# Designing a nanobody against an ArsR/SmtB family regulator

The target is a metalloregulator ArsR/SmtB family transcription factor from Flavobacteriales.

Target sequence: MVKSCIRVYANQAQIDDCKQSIEDVSASVTRISKALNLAGNEVRLKILFLLDKESQMCPCDLSDVLGMTVPAISQHLKKLKEAGIVKYEKIGQTVFYSLAESNSHILNPIFNLLASEKQLAI

Starting nanobody, numbered sequentially rather than by an antibody scheme: QVQLQESGGGLVQPGGSLRLSCAASGRISSNYYLGWFRQAPGKGREFVASIKLSRDYTDYTDSVKGRFTISRDNAKNTMYLQMNNLKPEDTATYYCARVKGFFRRYDEDFYDHWGQGTQVTVSS

The predicted pose of the binder on its target:
Amino acid sequence: MVKSCIRVYANQAQIDDCKQSIEDVSASVTRISKALNLAGNEVRLKILFLLDKESQMCPCDLSDVLGMTVPAISQHLKKLKEAGIVKYEKIGQTVFYSLAESNSHILNPIFNLLASEKQLAI
Amino acid sequence: QVQLQESGGGLVQPGGSLRLSCAASGRISSNYYLGWFRQAPGKGREFVASIKLSRDYTDYTDSVKGRFTISRDNAKNTMYLQMNNLKPEDTATYYCARVKGFFRRYDEDFYDHWGQGTQVTVSS
Repeated sequence: MVKSCIRVYANQAQIDDCKQSIEDVSASVTRISKALNLAGNEVRLKILFLLDKESQMCPCDLSDVLGMTVPAISQHLKKLKEAGIVKYEKIGQTVFYSLAESNSHILNPIFNLLASEKQLAI
Repeated sequence: QVQLQESGGGLVQPGGSLRLSCAASGRISSNYYLGWFRQAPGKGREFVASIKLSRDYTDYTDSVKGRFTISRDNAKNTMYLQMNNLKPEDTATYYCARVKGFFRRYDEDFYDHWGQGTQVTVSS
């Protein structure tokens, strides 16, 4: 037997208002949830921080900075690219990754927080 | 087409202050850095400071840390370099420029749209 939720009163107008509010933000919640899930991985968050700070980097530079193999870095970049958070371009023979500005702005509050951490270390 | 114009240079006594301005005549993407370089007579251009247009990432050459402060006003499309406690070795022509590939921000070869420069002279 599953116990039901016990409450004093149901305010149907408040419940209906909350339901409408969820529907109004549903698409935004989906996009934000996907970006946060990807950024919740420590390696991917470091990659995103570096791309925000350095504007663009190649996988070799990311590999050297993060102490990881190029294939491991490339796998993370692929996930970020498939979600539209990063983009790349080929300049000469080198592939450079950067933030896809239109889709990465959701993470701006996180980037702002990370940028301010240097000032707190003093 | 972006053009950068420096201003605010002058003659100042040691220990004095100046504020340099770098005004842009066109839109610059927020992914760029703007940077200050300086060139004393008979020497190459030396990196001084840089700032990212989208976020408070700044960097300074060691000899100016604690004395110089770079800032930006995106509404006025202008970058500033506040120079305090000036020393004779700060005497130079100061140039502003921009760079996209920030990983190379100390390397003048990656900067473009250089301004004409503004003279700073520190002497008693």

Every structure and binding effect described here is predicted by computation, not measured.

## Trial 1

Binder T58 in CDR2 grazes target K118, while binder R105 in CDR3 forms a salt bridge with target E54, close to the like-charged K53. T58I with R105K: keep or toss, for predicted binding?

Either. Predicted binding is about the same, so the starting design remains the parent sequence, the best so far. Lysine preserves the charge and the salt bridge, and I58 makes no lasting contact. Binder Y57 loses its contacts with target D52 at no evident net cost.

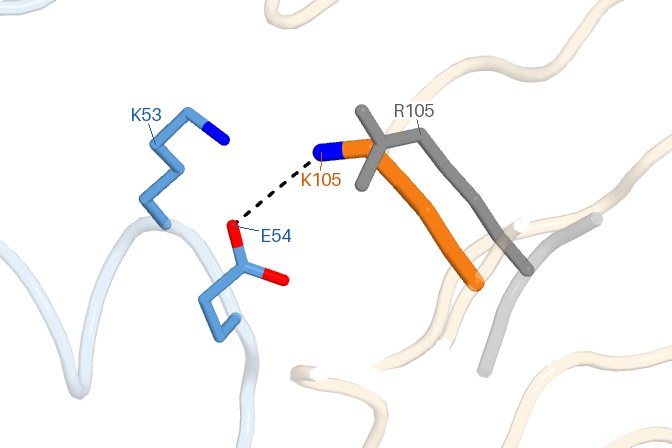
R105K beside target K53 and E54, with the old side chain gray, the new one orange and target residues blue. Throughout, dashed lines are the polar contacts of just the one model drawn; the description keeps to bonds found in a majority of the models.

## Trial 2

Binder T58 and CDR3's K100 lightly touch target K118 and S55, respectively. Is T58Q with K100H predicted to strengthen or weaken binding?

To weaken it, and the pair is dropped. No reliable bound structure emerges. The faint original contacts do not explain this, and neither change can be blamed alone.

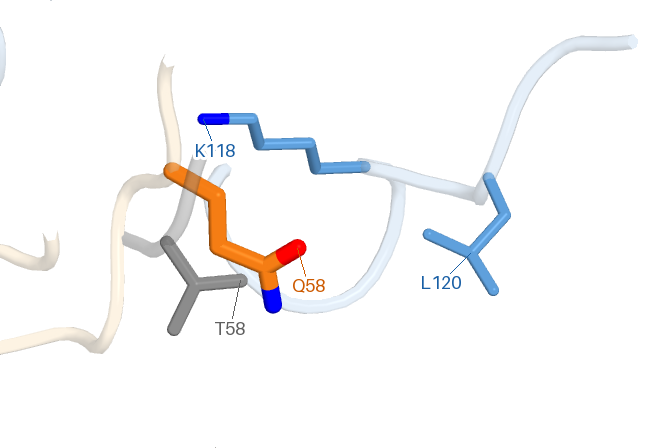
T58Q with target K118 and L120.

## Trial 3

In CDR2, binder K52 hydrogen-bonds to target S55 and the backbone of D52. Binder R55 forms a salt bridge with target D52, hydrogen-bonds to N108 and N112, and packs against D52, F111 and A115. True or false: K52E with R55H changes predicted binding very little.

False; predicted binding deteriorates, and the parent sequence stands. The variant cannot be placed with confidence. Removing two positive charges and adding a negative one beside target D52 plausibly hurts, though each change's share is unknown.

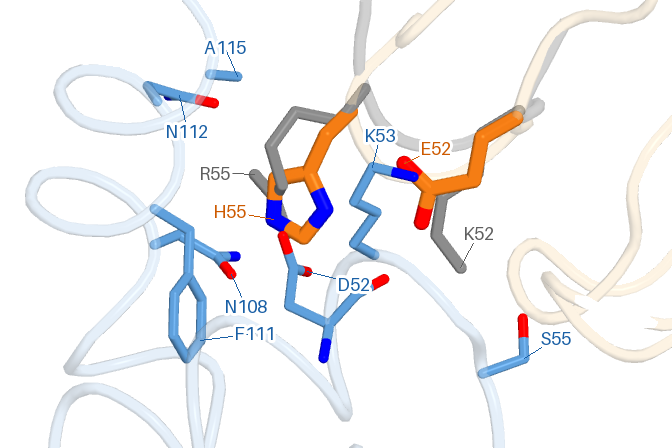
K52E and R55H laid onto the parent sequence's pose, near target D52, S55, N108 and N112.

## Trial 4

In CDR3, binder F102 rests against target E54 and shares a backbone hydrogen bond with it. Binder F103 lies against target E54, M57 and D61. Would F102R with F103L be a predicted gain or loss for binding?

A predicted gain, and both changes enter the parent sequence. R102 keeps the backbone bond, packs against target K53 and E54, and adds a salt bridge to E54, while L103 only brushes E54. Binder S29 and S30 gain hydrogen bonds to target E101, although Y57 lets go of target D52. The new charge pair may outweigh repulsion from target K53, but the two changes are not tested separately.

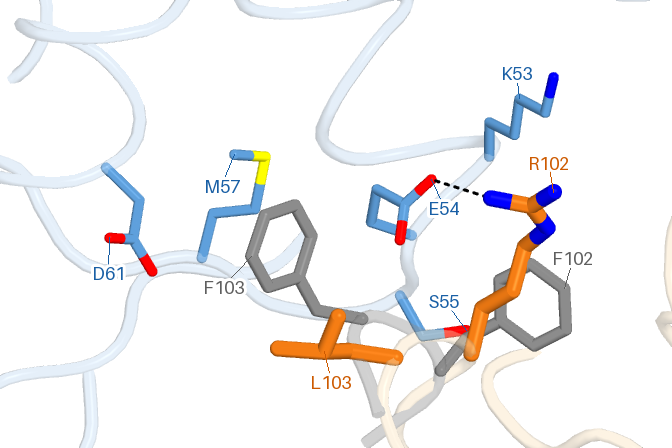
F102R and F103L with target K53, E54, M57 and D61.

## Trial 5

Binder S30 in CDR1 hydrogen-bonds to target E101 through both backbone and side chain. Going by predicted binding, is S30Y one to keep or toss?

Either; predicted binding hardly moves, and serine stays. Tyrosine only skims target E101, suggesting that those hydrogen bonds contribute little.

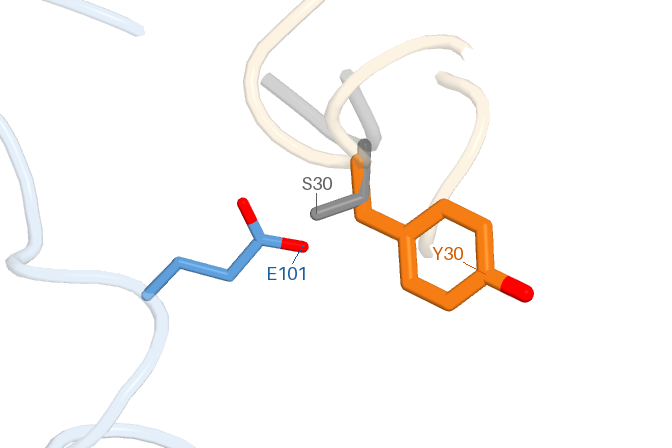
S30Y beside target E101.

## Trial 6

Binder Y33 in CDR1 hydrogen-bonds to the backbone of target K53. Is Y33P predicted to strengthen or weaken binding?

To weaken it greatly, so tyrosine stays. No dependable binding position is found. Proline has neither the reach nor the hydroxyl for that bond, and its ring may also distort the loop.

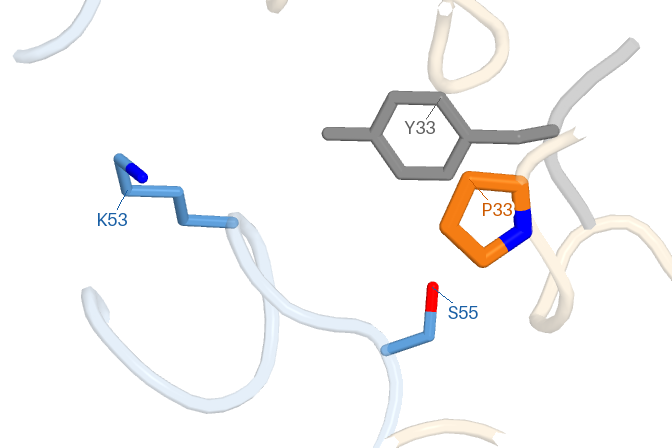
Y33P with target K53 and S55.

## Trial 7

Binder R55 bridges target D52 and the helix carrying N108, F111, N112 and A115. True or false: compared with the parent sequence, R55I changes predicted binding very little.

False; predicted binding deteriorates sharply, and the change is discarded. The complex has no convincing arrangement. Isoleucine is short and nonpolar, so it presumably forfeits the salt bridge and both asparagine hydrogen bonds.

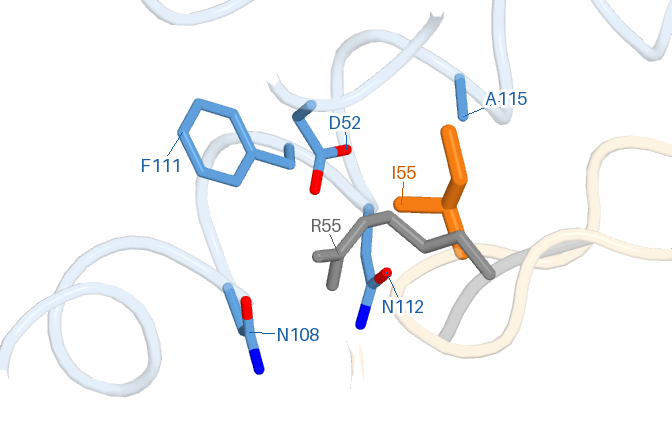
R55I with target D52, N108, F111, N112 and A115.

## Trial 8

Binder R55 pairs its charge with target D52 while hydrogen-bonding to N108 and N112. Would R55K be a gain or a loss for predicted binding?

A large predicted loss, so arginine stays. Again no trustworthy complex emerges. Lysine retains the charge, so the site probably needs arginine's broad, flat guanidinium group, which can engage several partners at once.

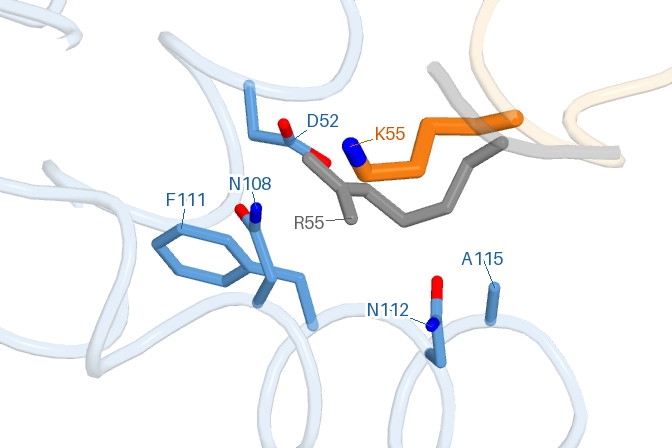
R55K with target D52, N108, F111, N112 and A115.

## Trial 9

Binder L103 in CDR3 makes only glancing contact with target E54. L103D: keep or toss, as far as predicted binding goes?

Either; predicted binding is essentially unaffected, and leucine remains. Aspartate lightly touches target E54 and Q56. Tolerating a negative charge here suggests that this side chain does little at the interface.

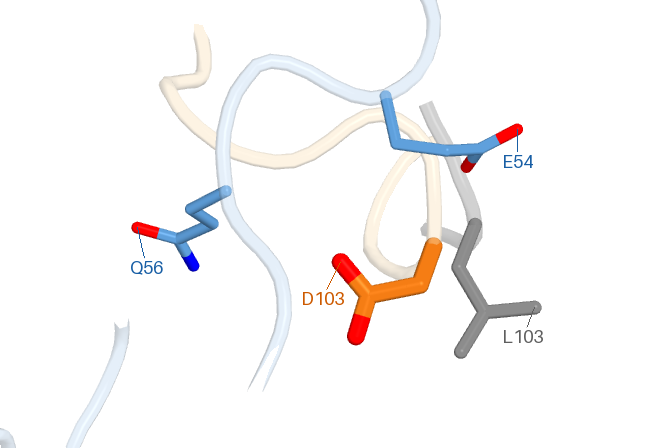
L103D with target E54 and Q56.

## Trial 10

Binder R104 in CDR3 has no persistent contact with the target. Is R104Y predicted to strengthen or weaken binding?

To strengthen it, and Y104 joins the parent sequence. Its ring packs against target F96, and it hydrogen-bonds to D61. The backbones of binder K100 and L103 gain hydrogen bonds to target Q56 and E54, respectively, and L103 now rests against D61. Binder S30 loses its bonds to target E101, and K52 its bond to S55. Tyrosine probably suits this spot by offering both an aromatic surface and a hydroxyl.

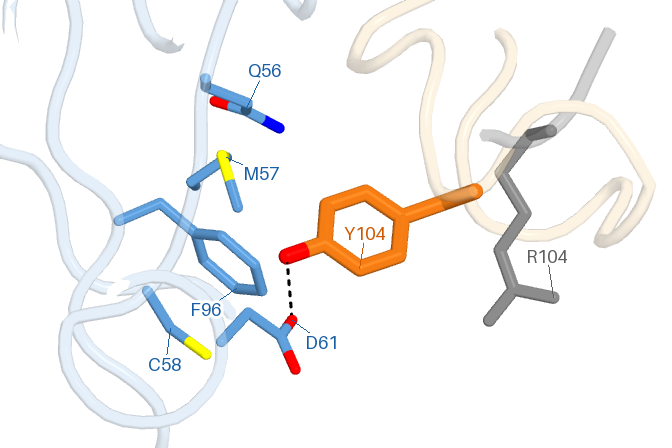
R104Y with target Q56, D61 and F96.

## Trial 11

Binder T58 now lacks any regular contact with the target. True or false: T58I alone changes predicted binding very little.

True, and the parent sequence is unchanged. Isoleucine also stays clear of the target, which likely explains why a similarly branched but nonpolar side chain makes no difference.

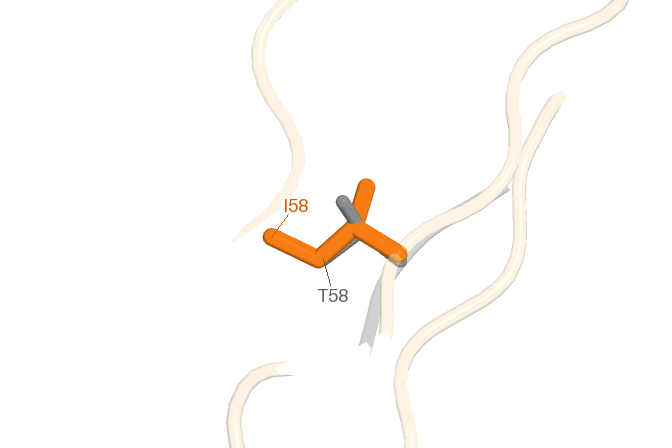
T58I, with no target residue close enough to be drawn.

## Trial 12

Binder Y32 in CDR1 just reaches target S55. Would Y32G be a predicted gain or loss for binding?

A predicted loss, so Y32 is retained. Glycine still grazes target S55, and binder S30 and K52 recover hydrogen bonds. However, binder K100 and L103 lose their backbone bonds to target Q56 and E54, and L103 leaves D61. The ring may help hold CDR3 in place, a role that flexible glycine could not fill.

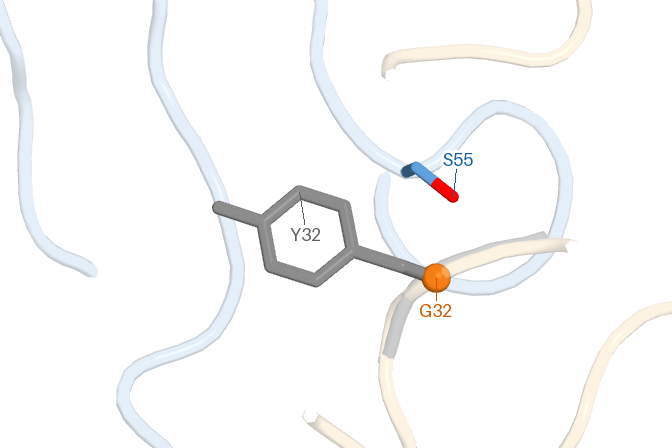
Y32G beside target S55.

## Trial 13

Binder Y57 in CDR2 packs against target K53 and A115. Y57Q: keep or toss, for predicted binding?

Toss; predicted binding worsens. Glutamine scarcely meets target K53, and binder R55 loses its packing against target F111, N112 and A115. A new salt bridge from binder K100 to target E89 does not compensate. The aromatic ring seems both to cover target surface and to brace R55.

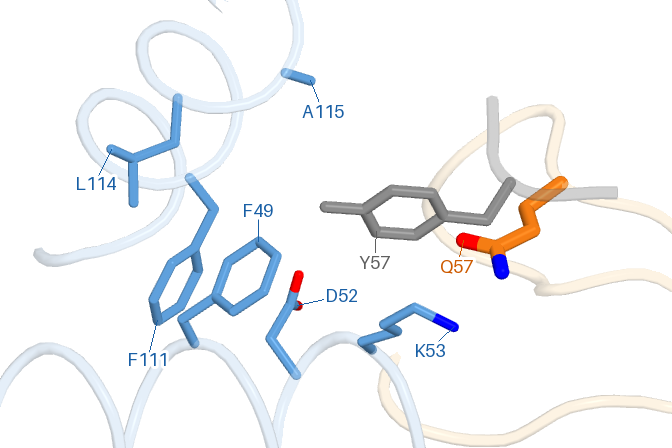
Y57Q with target F49, K53, F111 and A115.

## Trial 14

Binder K52 lies against target D52 and hydrogen-bonds to its backbone. Binder R102 packs against target K53 and E54, holding E54 by a salt bridge and a backbone bond. Is K52R with R102K predicted to strengthen or weaken binding?

To weaken it greatly, and both changes are dropped. No credible docked structure results. Both charges are conserved, so side-chain shape or hydrogen-bond geometry probably matters at one or both positions.

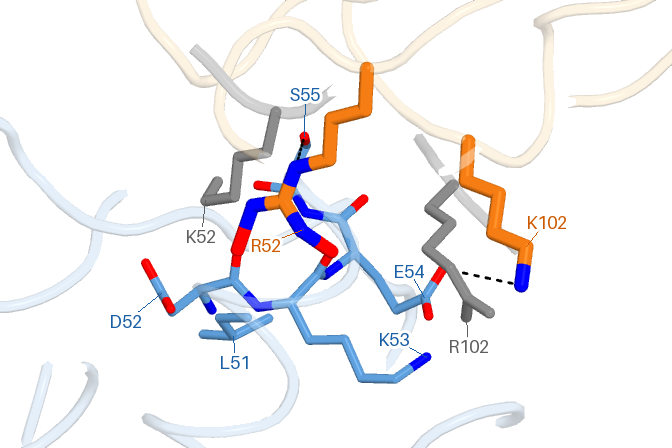
K52R and R102K with target D52, K53, E54 and S55.

## Trial 15

Binder G101 in CDR3 sits in light contact with target E54, S55 and Q56. True or false: G101A changes predicted binding very little.

False; predicted binding improves, and A101 enters the parent sequence. Alanine touches the same residues just as lightly. Binder Y32 now packs against target S55, while L103 loses its packing against D61. These contacts give no clear explanation, though alanine may steady the loop by restricting its backbone.

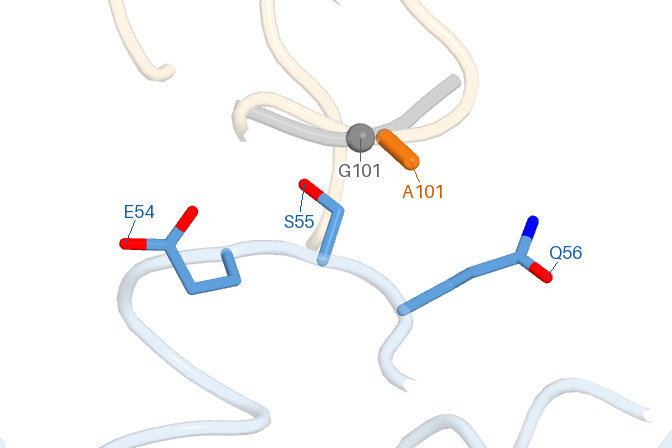
G101A with target E54, S55 and Q56.

## Trial 16

Binder Y33 still hydrogen-bonds to the backbone of target K53. Would Y33G be a gain or a loss for predicted binding?

A large predicted loss, and the parent sequence stands. G33 has no stable contact, and binder Y32, Y57 and F110 lose their packing against target S55, A115 and F96, respectively. New contacts from binder K52 and K100 do not make up for this. Since proline and glycine both fare badly, the missing tyrosine side chain is the likely common cause.

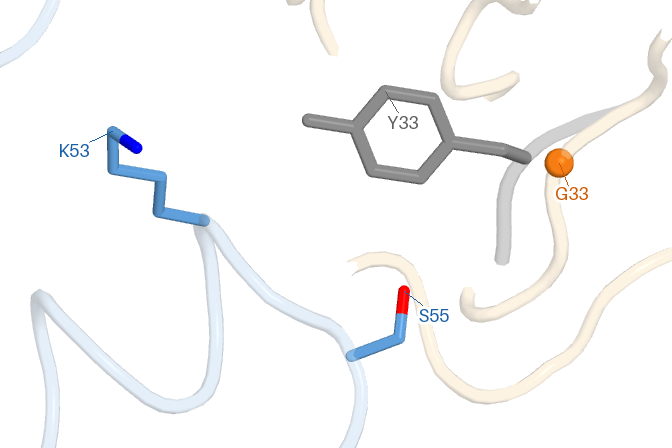
Y33G with target K53 and S55.

## Trial 17

Binder N31 in CDR1 packs against target L99 and makes two hydrogen bonds with target S55, one through its own backbone. N31L: keep or toss, judging by predicted binding?

Either; predicted binding holds level, and asparagine stays. Leucine keeps the bond from its backbone and packs against target L99 and E101, while binder L103 regains contact with target D61. The added packing may offset the lost side-chain hydrogen bond.

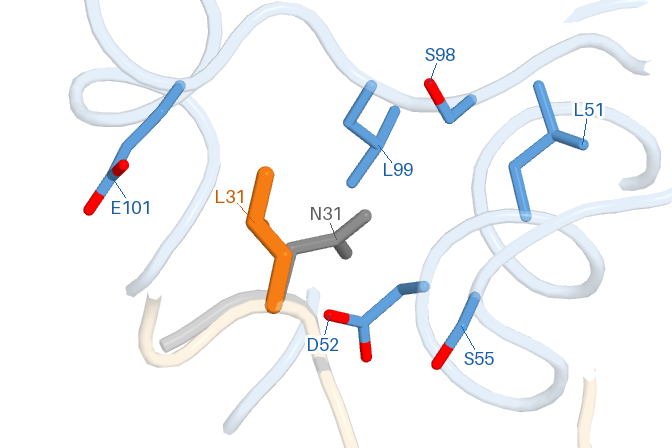
N31L with target S55, L99 and E101.

## Trial 18

Binder K100 in CDR3 brushes target S55, Q56 and I91. Is K100R predicted to strengthen or weaken binding?

Neither; predicted binding stays about the same, and lysine remains. Arginine skims the same residues plus target E54, and binder L103 packs against target D61. With such loose contacts, either long, positive side chain appears to serve.

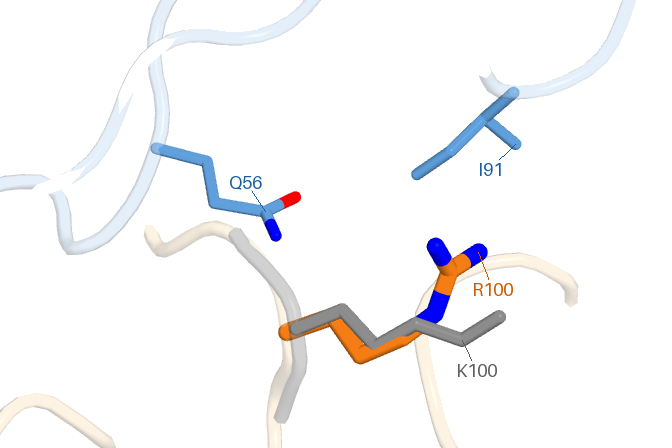
K100R with target Q56 and I91.

## What this target wants from a binder

The best design carries G101A, F102R, F103L and R104Y, all in CDR3. It is predicted to bind far better than the starting nanobody, with moderate confidence in the modelled interface.

Its sequence is: QVQLQESGGGLVQPGGSLRLSCAASGRISSNYYLGWFRQAPGKGREFVASIKLSRDYTDYTDSVKGRFTISRDNAKNTMYLQMNNLKPEDTATYYCARVKARLYRYDEDFYDHWGQGTQVTVSS

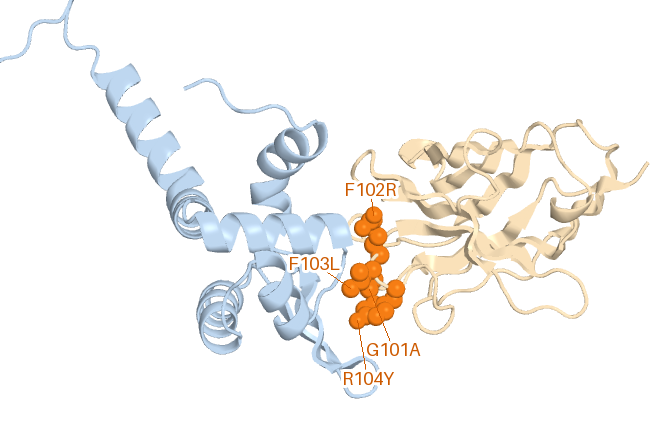
The whole final complex, with the target pale blue, the binder pale orange and side chains that differ from the start as orange spheres.

The predictions favor a binder that grips target D52 to S55 with all three CDR loops. Binder position 55 calls for arginine, linking target D52 to N108 and N112. Tyrosine is favored at binder position 33, to reach the backbone of target K53, and at 57, to pack against target K53 and A115. Y32 appears to support the surrounding loops, and K52 is best left bonded to the backbone of target D52.

In CDR3, the predictions favor alanine over glycine at 101 and tyrosine at 104, facing target F96. R102 pairs with target E54, though its benefit is seen only together with F103L. Binder positions 30, 31, 103 and 105 tolerate the changes tried, as do T58I and K100R individually.

The predictions argue against stripping away the tyrosines at binder positions 32, 33 and 57, and against the pairs T58Q with K100H and K52E with R55H. They also warn against treating lysine and arginine as interchangeable in the core of the interface, where conserving charge alone does not preserve predicted binding.